Target, an HTH (helix-turn-helix) domain protein: MGSPGRKPTVADEDILAVFRQASDPVLTTQEVSNELEIGHRGTFDRLKKLVEMDDLSMKKVGDTGAVWWYPAALRNKYQS

Starting binder, a 125-residue nanobody: QVQLVESGGGSVQAGGSLRLSCAASGSDYDIIIVGWFRQAPGKEREGVAALVVEDGSPYYADSVKGRFTVSLDNAKNTVYLQMNSLKPEDTALYYCAAQVVGPDGRRVSRGFGYWGQGTQVTVSA

A model of the two together, with the target as the first chain:
Amino acid sequence: MGSPGRKPTVADEDILAVFRQASDPVLTTQEVSNELEIGHRGTFDRLKKLVEMDDLSMKKVGDTGAVWWYPAALRNKYQS
Amino acid sequence: QVQLVESGGGSVQAGGSLRLSCAASGSDYDIIIVGWFRQAPGKEREGVAALVVEDGSPYYADSVKGRFTVSLDNAKNTVYLQMNSLKPEDTALYYCAAQVVGPDGRRVSRGFGYWGQGTQVTVSA
């Protein structure tokens, strides 16, 4: 048994909130990781899962890089 | 560097249509999002529409939804803003802008870091 309380300490909604609050429409994995209590690799895995669930979108950049965006947050930006 | 050039502005009467173009040129950067913005005299600049280049997904401000359509011509690296049913309140200087990343995935600018010069749209009552 790892840490007490086996649900993630960072919920999917906390991750999506990073995008809602960011001034940049597109974020790198490191930029998202900096806002969470999750390391870079853990952040990447969580972001990939959110893309598979159709909450986020991503683009692979170069051999190993990725950028991410939250379509709902983009819609809010234009709704002002 | 990325360069953006808008064209297609002009004067029309209310109910008319215009198509704006945003031609992108340059090298070494991936354009991720192209946005259309406008600024009327005495008002803050506001977002009008955006298009995610990777999948063509469009986004619209509520004030233009149903009247404006953003699209991409992949072959020409050109994003269009088709503006139908124009109203006097659409009168503004229209800009296209882009968020880009470098070929290694590094951020090269915050937000929309590359802007065109703007093209004027004037809609008469």
């Amino acid at each position: 048994m790892g840490s007490p309380g086996r649900k993630p300490t960072v919920a999917d909604e906390d991750i999506l909130a990073v995008f809602r609050q960011a001034s940049d429409p597109v974020l790198t994995t490191q930029e998202v990781s900096n806002e969470l209590e999750i390391g870079h690799r853990g952040t990447f895995d969580r972001l990939k899962k959110l893309v598979e669930m159709d909450d986020l979108s991503m683009k692979k950049v170069g051999d190993t890089g990725a950028v991410w965006w939250y379509p709902a947050a983009l819609r809010n930006k234009y709704q002002s | 560097q990325v360069q953006l050039v808008e064209s297609g502005g002009g004067s029309v009467q209310a109910g008319g249509s215009l198509r704006l173009s945003c031609a992108a040129s340059g090298s070494d950067y991936d354009i991720i999002i192209v946005g259309w913005f406008r600024q009327a005299p005495g008002k803050e600049r506001e977002g009008v529409a955006a298009l995610v280049v990777e999948d063509g997904s469009p986004y619209y401000a509520d004030s233009v939804k149903g009247r404006f359509t953003v699209s991409l011509d992949n072959a020409k690296n050109t994003v269009y803003l088709q503006m139908n049913s124009l109203k006097p309140e659409d009168t503004a200087l229209y800009y296209c802008a882009a968020q880009v990343v470098g070929p290694d995935g590094r951020r090269v600018s915050r937000g929309f870091g590359y802007w065109g010069q703007g093209t004027q749209v004037t809609v008469s009552a």

The site combines a nonpolar surface, including target Pro25, Val26, Val61, Val67 and Trp69, with a helix bearing Leu74, Arg75 and Tyr78. Target Asp24, Glu31 and Lys59 add charges. The nanobody meets the site mainly through its three binding loops, CDR1, CDR2 and CDR3.

Numbering is sequential along each chain and follows no antibody scheme. Residues belong to the binder unless assigned to the target, and each variant is compared with the template, the best design so far. All structures and binding outcomes are computational estimates, and none has been measured.

## Variant 1

Is a variant with arginine in place of Glu54, tryptophan in place of Tyr59 and asparagine in place of Gly111 predicted to bind more tightly or more loosely than the starting template?

More loosely. In the template's CDR2, Glu54 forms a salt bridge with target Lys59 and Tyr59 lies against the target helix, while the backbone of Gly111 in CDR3 hydrogen-bonds to target Asp24. The variant has no reliable modelled pose. Arginine might repel the target's lysine, but no single mutation can be blamed.

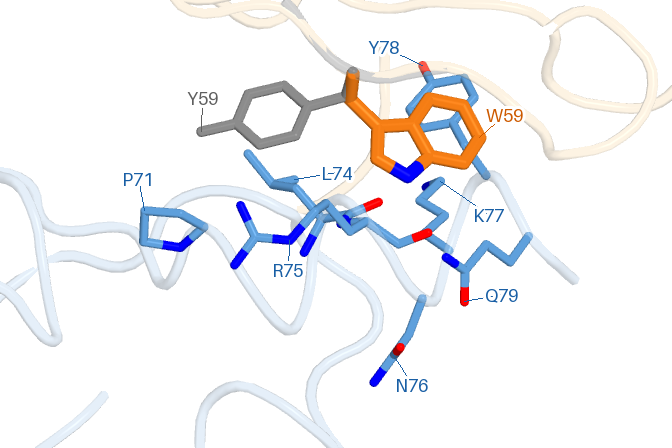
Tryptophan (new, orange) in place of Tyr59 (old, gray) is overlaid on the template's pose near target residues (blue) including Pro71, Leu74 and Arg75. Throughout, dashed lines are the polar contacts of just the one model drawn; some don't hold up in repeat predictions, and the text doesn't count them.

## Variant 2

Is phenylalanine in place of Tyr59 predicted to be beneficial, detrimental or neutral?

Neutral, and the template stays. Both rings rest against target Pro71, Leu74 and Arg75, which suggests that the tyrosine hydroxyl adds little.

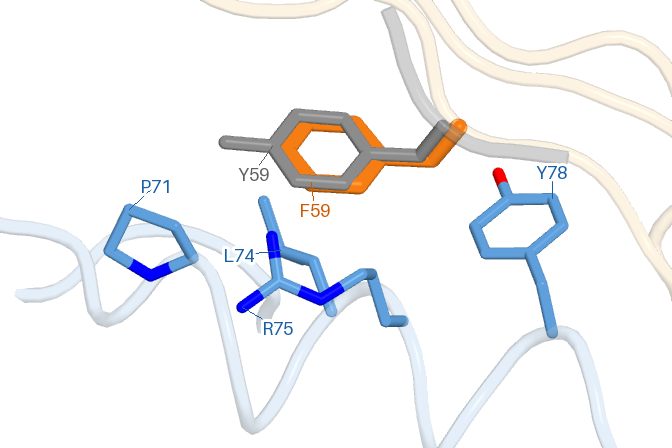
Phenylalanine in place of Tyr59 appears with target Pro71, Leu74, Arg75 and Tyr78.

## Variant 3

How does a variant with only tryptophan in place of Tyr59 compare with the template in predicted affinity?

It falls short, and cannot be placed on the target with confidence. Since tyrosine and phenylalanine both fit against the target helix, the larger double ring may be too bulky.

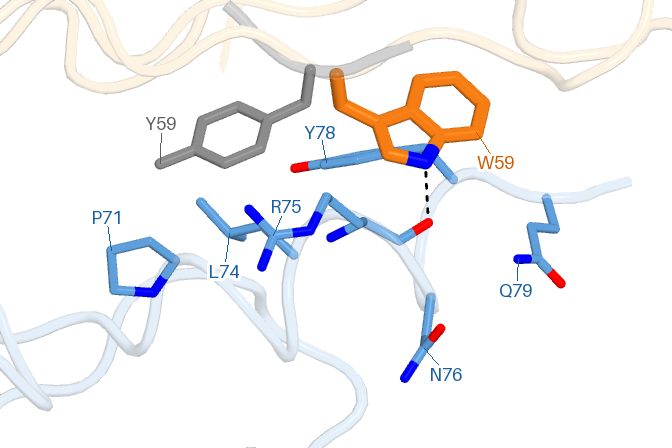
Tryptophan in place of Tyr59 is shown near target Pro71, Leu74, Arg75 and Tyr78.

## Variant 4

How does alanine in place of Gly102 affect the computed favorability of binding?

It is essentially unaffected, so glycine stays. Neither residue keeps a steady contact with the target from this CDR3 position.

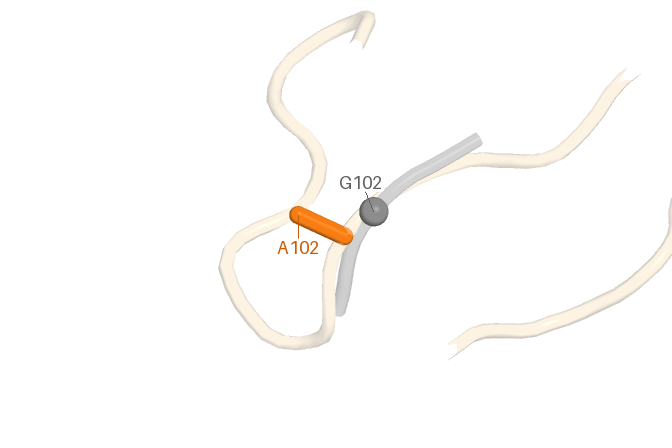
Alanine in place of Gly102 has no target residue close enough to be drawn.

## Variant 5

Does serine in place of Gly105 improve predicted recognition of the target?

No, recognition is about the same. Gly105 in CDR3 only grazes target Val61, whereas serine settles against target Val61 and Gly65. The added contact brings no evident benefit, and serine is not kept.

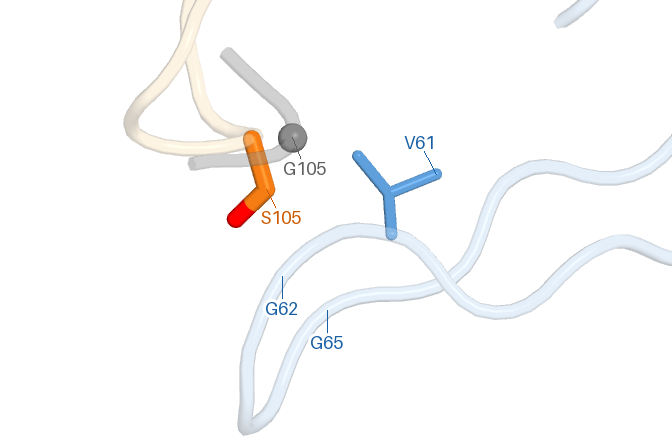
Serine in place of Gly105 appears with target Val61, Gly62 and Gly65.

## Variant 6

Does threonine in place of Asp30 make predicted binding tighter or looser?

Neither; it roughly matches the template, which stays. Both CDR1 side chains lean on target Lys59, while elsewhere Gln99 loses its packing against target Val26. Asp30 forms no salt bridge with the lysine in the model, which may be why its charge is dispensable.

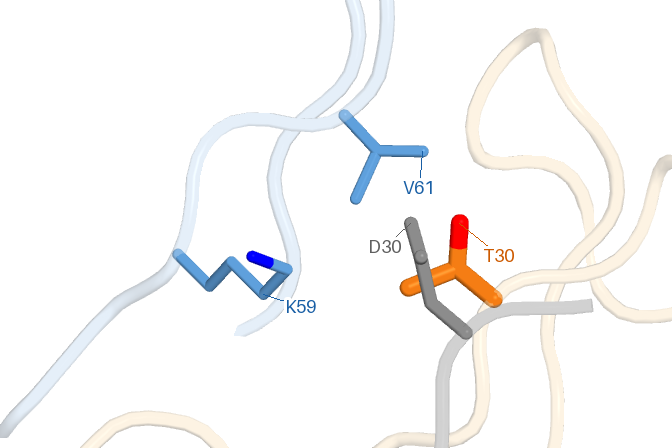
Threonine in place of Asp30 is shown with target Lys59 and Val61.

## Variant 7

Which label fits the prediction for valine in place of Asp30: beneficial, detrimental or neutral?

Beneficial, by a large margin. The residue's contact shifts from target Lys59 to target Val61, and Ile32 also leaves that lysine. Valine resembles threonine in shape but has a methyl where threonine has a hydroxyl, so the gain plausibly comes from a fully nonpolar side chain meeting a nonpolar partner. Val30 joins the template.

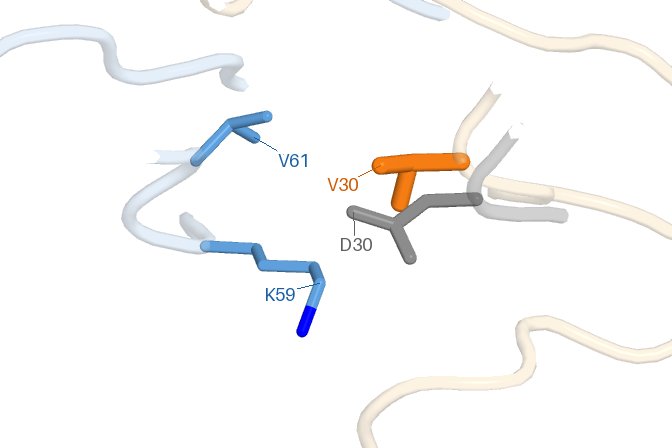
Valine in place of Asp30 is shown with target Lys59 and Val61.

## Variant 8

With isoleucine in place of Gln99, how does predicted affinity compare with the template's?

The variant far outperforms the template. Gln99 in CDR3 touches target Pro25, while isoleucine covers both Pro25 and Val26, and Ile32 gains contact with target Trp69. Better nonpolar packing seems to outweigh two losses: Arg107's packing against target Asp24 and Glu31, and Arg110's salt bridge to that aspartate. Ile99 is carried forward.

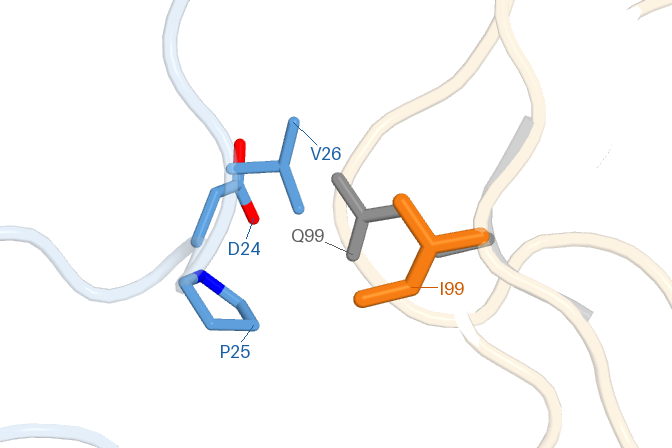
Isoleucine in place of Gln99 appears with target Asp24, Pro25 and Val26.

## Variant 9

What does leucine in place of Val52 do to the computed favorability of binding?

It goes down sharply, so valine stays. Leucine retains this CDR2 position's contact with target Trp69 and adds target Leu74. Elsewhere, Arg107 regains packing against target Asp24, and framework Asp62 loses a hydrogen bond to the backbone of target Ser80. The longer side chain may nudge the partners out of alignment, though the contacts do not clearly explain so large a drop.

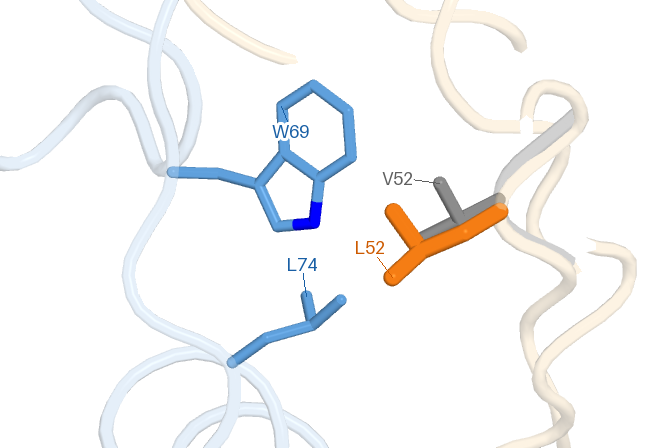
Leucine in place of Val52 is shown with target Trp69 and Leu74.

## Variant 10

Do serine in place of Arg106, lysine in place of Arg107 and asparagine in place of Gly111 improve predicted recognition?

Yes, recognition improves, and all three CDR3 mutations enter the template. Position 106 has no lasting target contact before or after. Lys107 keeps arginine's salt bridges to target Asp24 and Glu31 and its hydrogen bond to the target's Val26 backbone, adding packing against target Thr28 and Glu31. Asn111 preserves glycine's backbone hydrogen bond to target Asp24, packs against that residue and bonds to the backbone of target Ser23. A closer fit to this polar patch may explain the gain, but the credit cannot be divided.

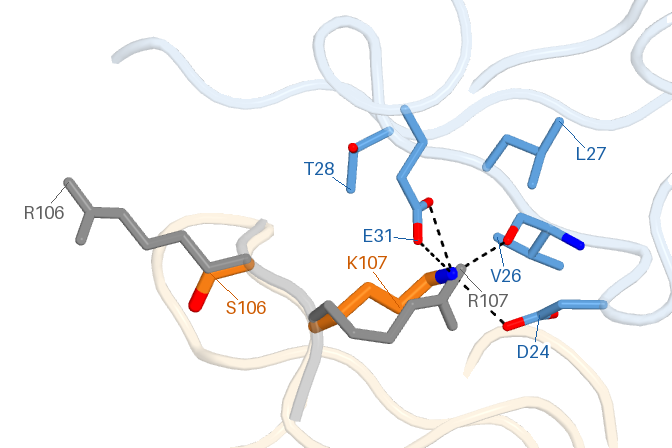
Lysine in place of Arg107 and serine in place of Arg106 appear with target Asp24, Val26, Thr28 and Glu31.

## Variant 11

Is predicted binding tighter or looser with phenylalanine in place of Ala50, methionine in place of Val52 and isoleucine in place of Phe112?

Much looser, and none is kept. In the template, Ala50 sits against target Tyr78, which Phe112 just brushes, and Val52 meets target Trp69. The variant yields no trustworthy pose. Enlarging two small CDR2 residues could crowd those target rings, although the three effects cannot be separated.

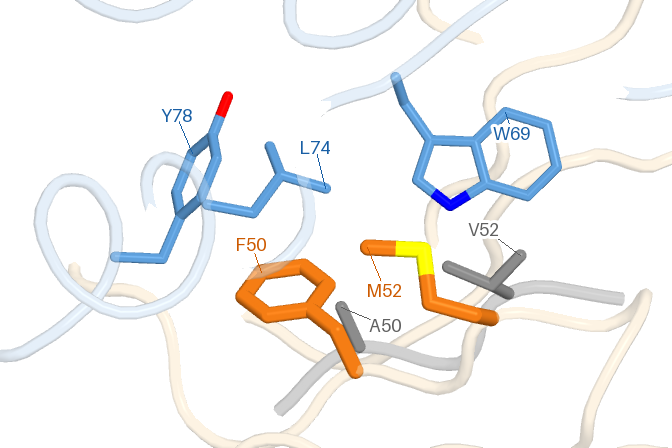
Methionine in place of Val52 and phenylalanine in place of Ala50 appear with target Trp69, Leu74 and Tyr78.

## Variant 12

On the current template, is leucine in place of Val52 predicted to be beneficial, detrimental or neutral?

Detrimental. Leucine again reaches target Leu74 as well as Trp69, and this time Lys107 loses contact with target Thr28. A setback on two templates suggests that this space suits the smaller valine, which stays.

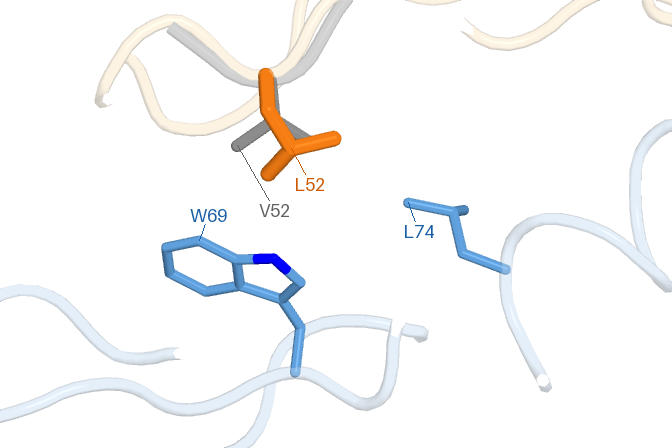
Leucine in place of Val52 appears beside target Trp69 and Leu74.

## Variant 13

How does predicted affinity compare with the template's given tryptophan in place of Ile32, phenylalanine in place of Tyr59 and aspartate in place of Ser109?

It falls far short. In the template, Ile32 nestles among target Val26, Val67 and Trp69, Tyr59 lines the target helix, and Ser109 skims target Asp24. No dependable pose emerges for the variant. Phenylalanine alone is neutral in variant 2, so crowding by tryptophan or repulsion between the aspartates seems the likelier cause.

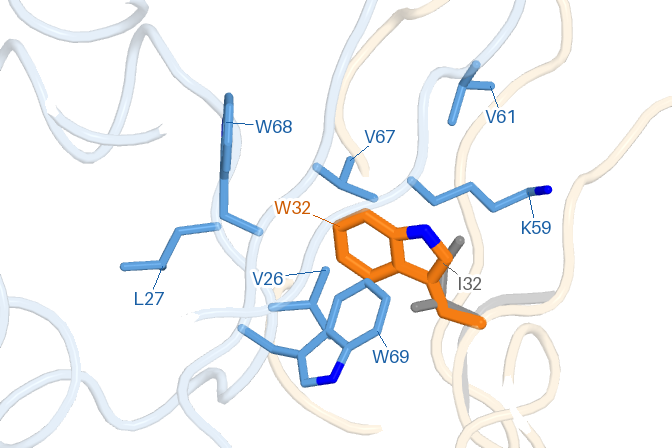
Tryptophan in place of Ile32 is overlaid on the template's pose near target Val26, Val61, Val67 and Trp69.

## Variant 14

How is the computed favorability of binding affected by threonine in place of Ile99?

It goes down, and isoleucine stays. Threonine holds target Pro25 but loses Val26. Ile33 gains contact with that proline, while Asn111 rearranges its hydrogen bonds to target Ser23 and Asp24 and stops packing against the latter. Like glutamine, threonine appears to cover this nonpolar patch less well than isoleucine.

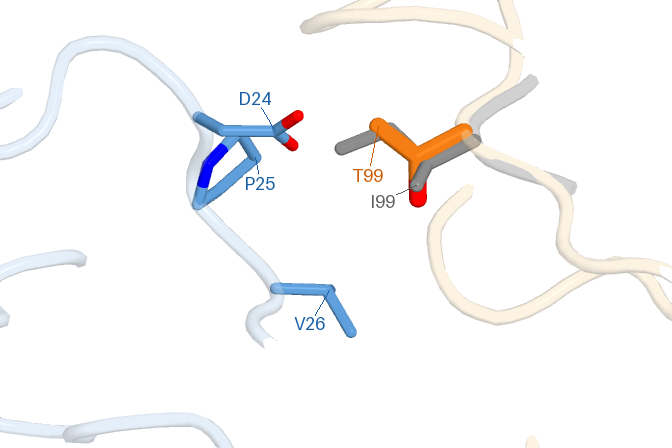
Threonine in place of Ile99 is shown with target Asp24, Pro25 and Val26.

## Variant 15

Do serine in place of Ile32, valine in place of Tyr59 and tyrosine in place of Arg110 improve predicted recognition?

No, recognition worsens greatly, and the variant's pose is uncertain. Shrinking Ile32 and Tyr59 probably sacrifices packing against the target's nonpolar surface and helix, whereas Arg110 has only a glancing contact with target Asp24 to lose. Each mutation's share is unknown, and the template stands.

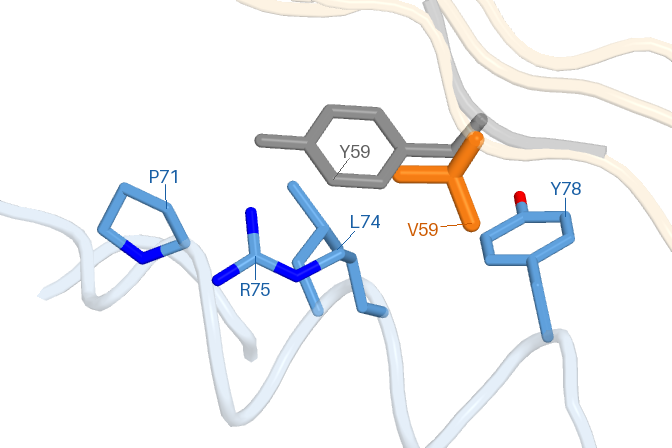
Valine in place of Tyr59 is overlaid on the template's pose near target Pro71, Leu74, Arg75 and Tyr78.

## Variant 16

Is a variant with aspartate in place of Gly105 expected to be a tighter or a looser binder?

Looser, so glycine stays. Glycine lightly touches target Thr28, Val61 and Val67, while aspartate presses against target Val61 and Gly65 and hydrogen-bonds to the backbone of target Ala66. Serine packs similarly without penalty on an earlier template, so the cost may lie in stripping water from a charge beside nonpolar residues.

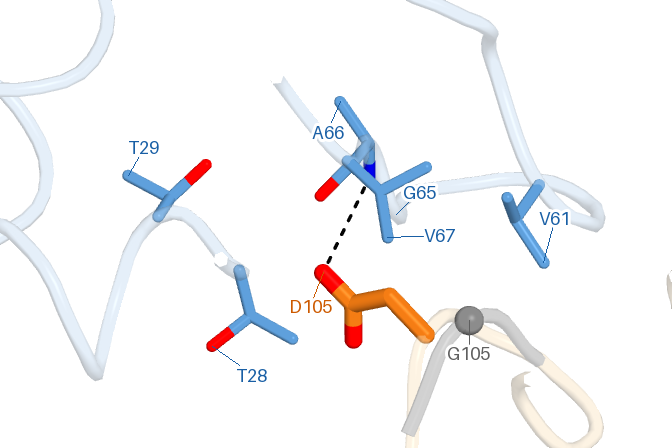
Aspartate in place of Gly105 appears with target Thr28, Val61, Gly65, Ala66 and Val67.

## The final design

Variant 10 is the best overall, with far better predicted binding than the start. It carries valine in place of Asp30, isoleucine in place of Gln99, serine in place of Arg106, lysine in place of Arg107 and asparagine in place of Gly111.

Final sequence: QVQLVESGGGSVQAGGSLRLSCAASGSDYVIIIVGWFRQAPGKEREGVAALVVEDGSPYYADSVKGRFTVSLDNAKNTVYLQMNSLKPEDTALYYCAAIVVGPDGSKVSRNFGYWGQGTQVTVSA

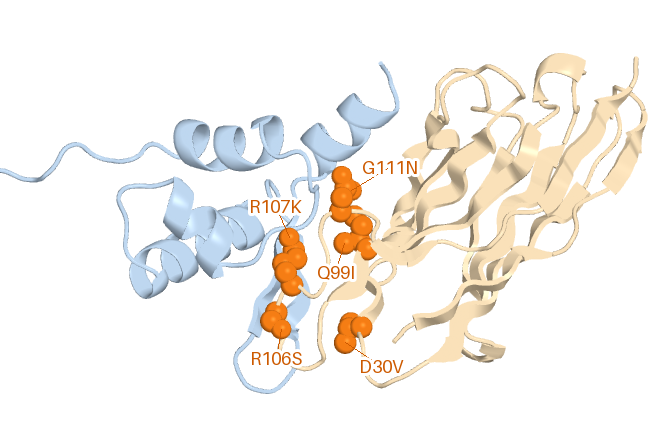
The final complex shows the target in pale blue and the binder in pale orange, with side chains that differ from the start as orange spheres.

## What this target wants

The predictions chiefly favor branched, nonpolar side chains on the target's nonpolar surface. The two large gains come from Val30, against target Val61 and Lys59, and Ile99, against target Pro25 and Val26. Ile32 and Val52 extend that packing over target Trp69. Along the target helix, the models accept tyrosine or phenylalanine at position 59, with small Ala50 beside target Tyr78.

Around this core, the favored design pairs Glu54 with target Lys59 and Lys107 with target Asp24 and Glu31, while Asn111 hydrogen-bonds to target Ser23 and Asp24. These three positions are only mutated in combinations, so their individual worth is less certain.

The predictions argue against leucine at 52, tryptophan at 59, aspartate at 105 and the polar residues tried at 30 and 99. Combinations that enlarge Ala50 or greatly resize Ile32 also fare poorly. Extra contacts alone do not ensure better predicted binding; size and polarity have to suit the patch they meet.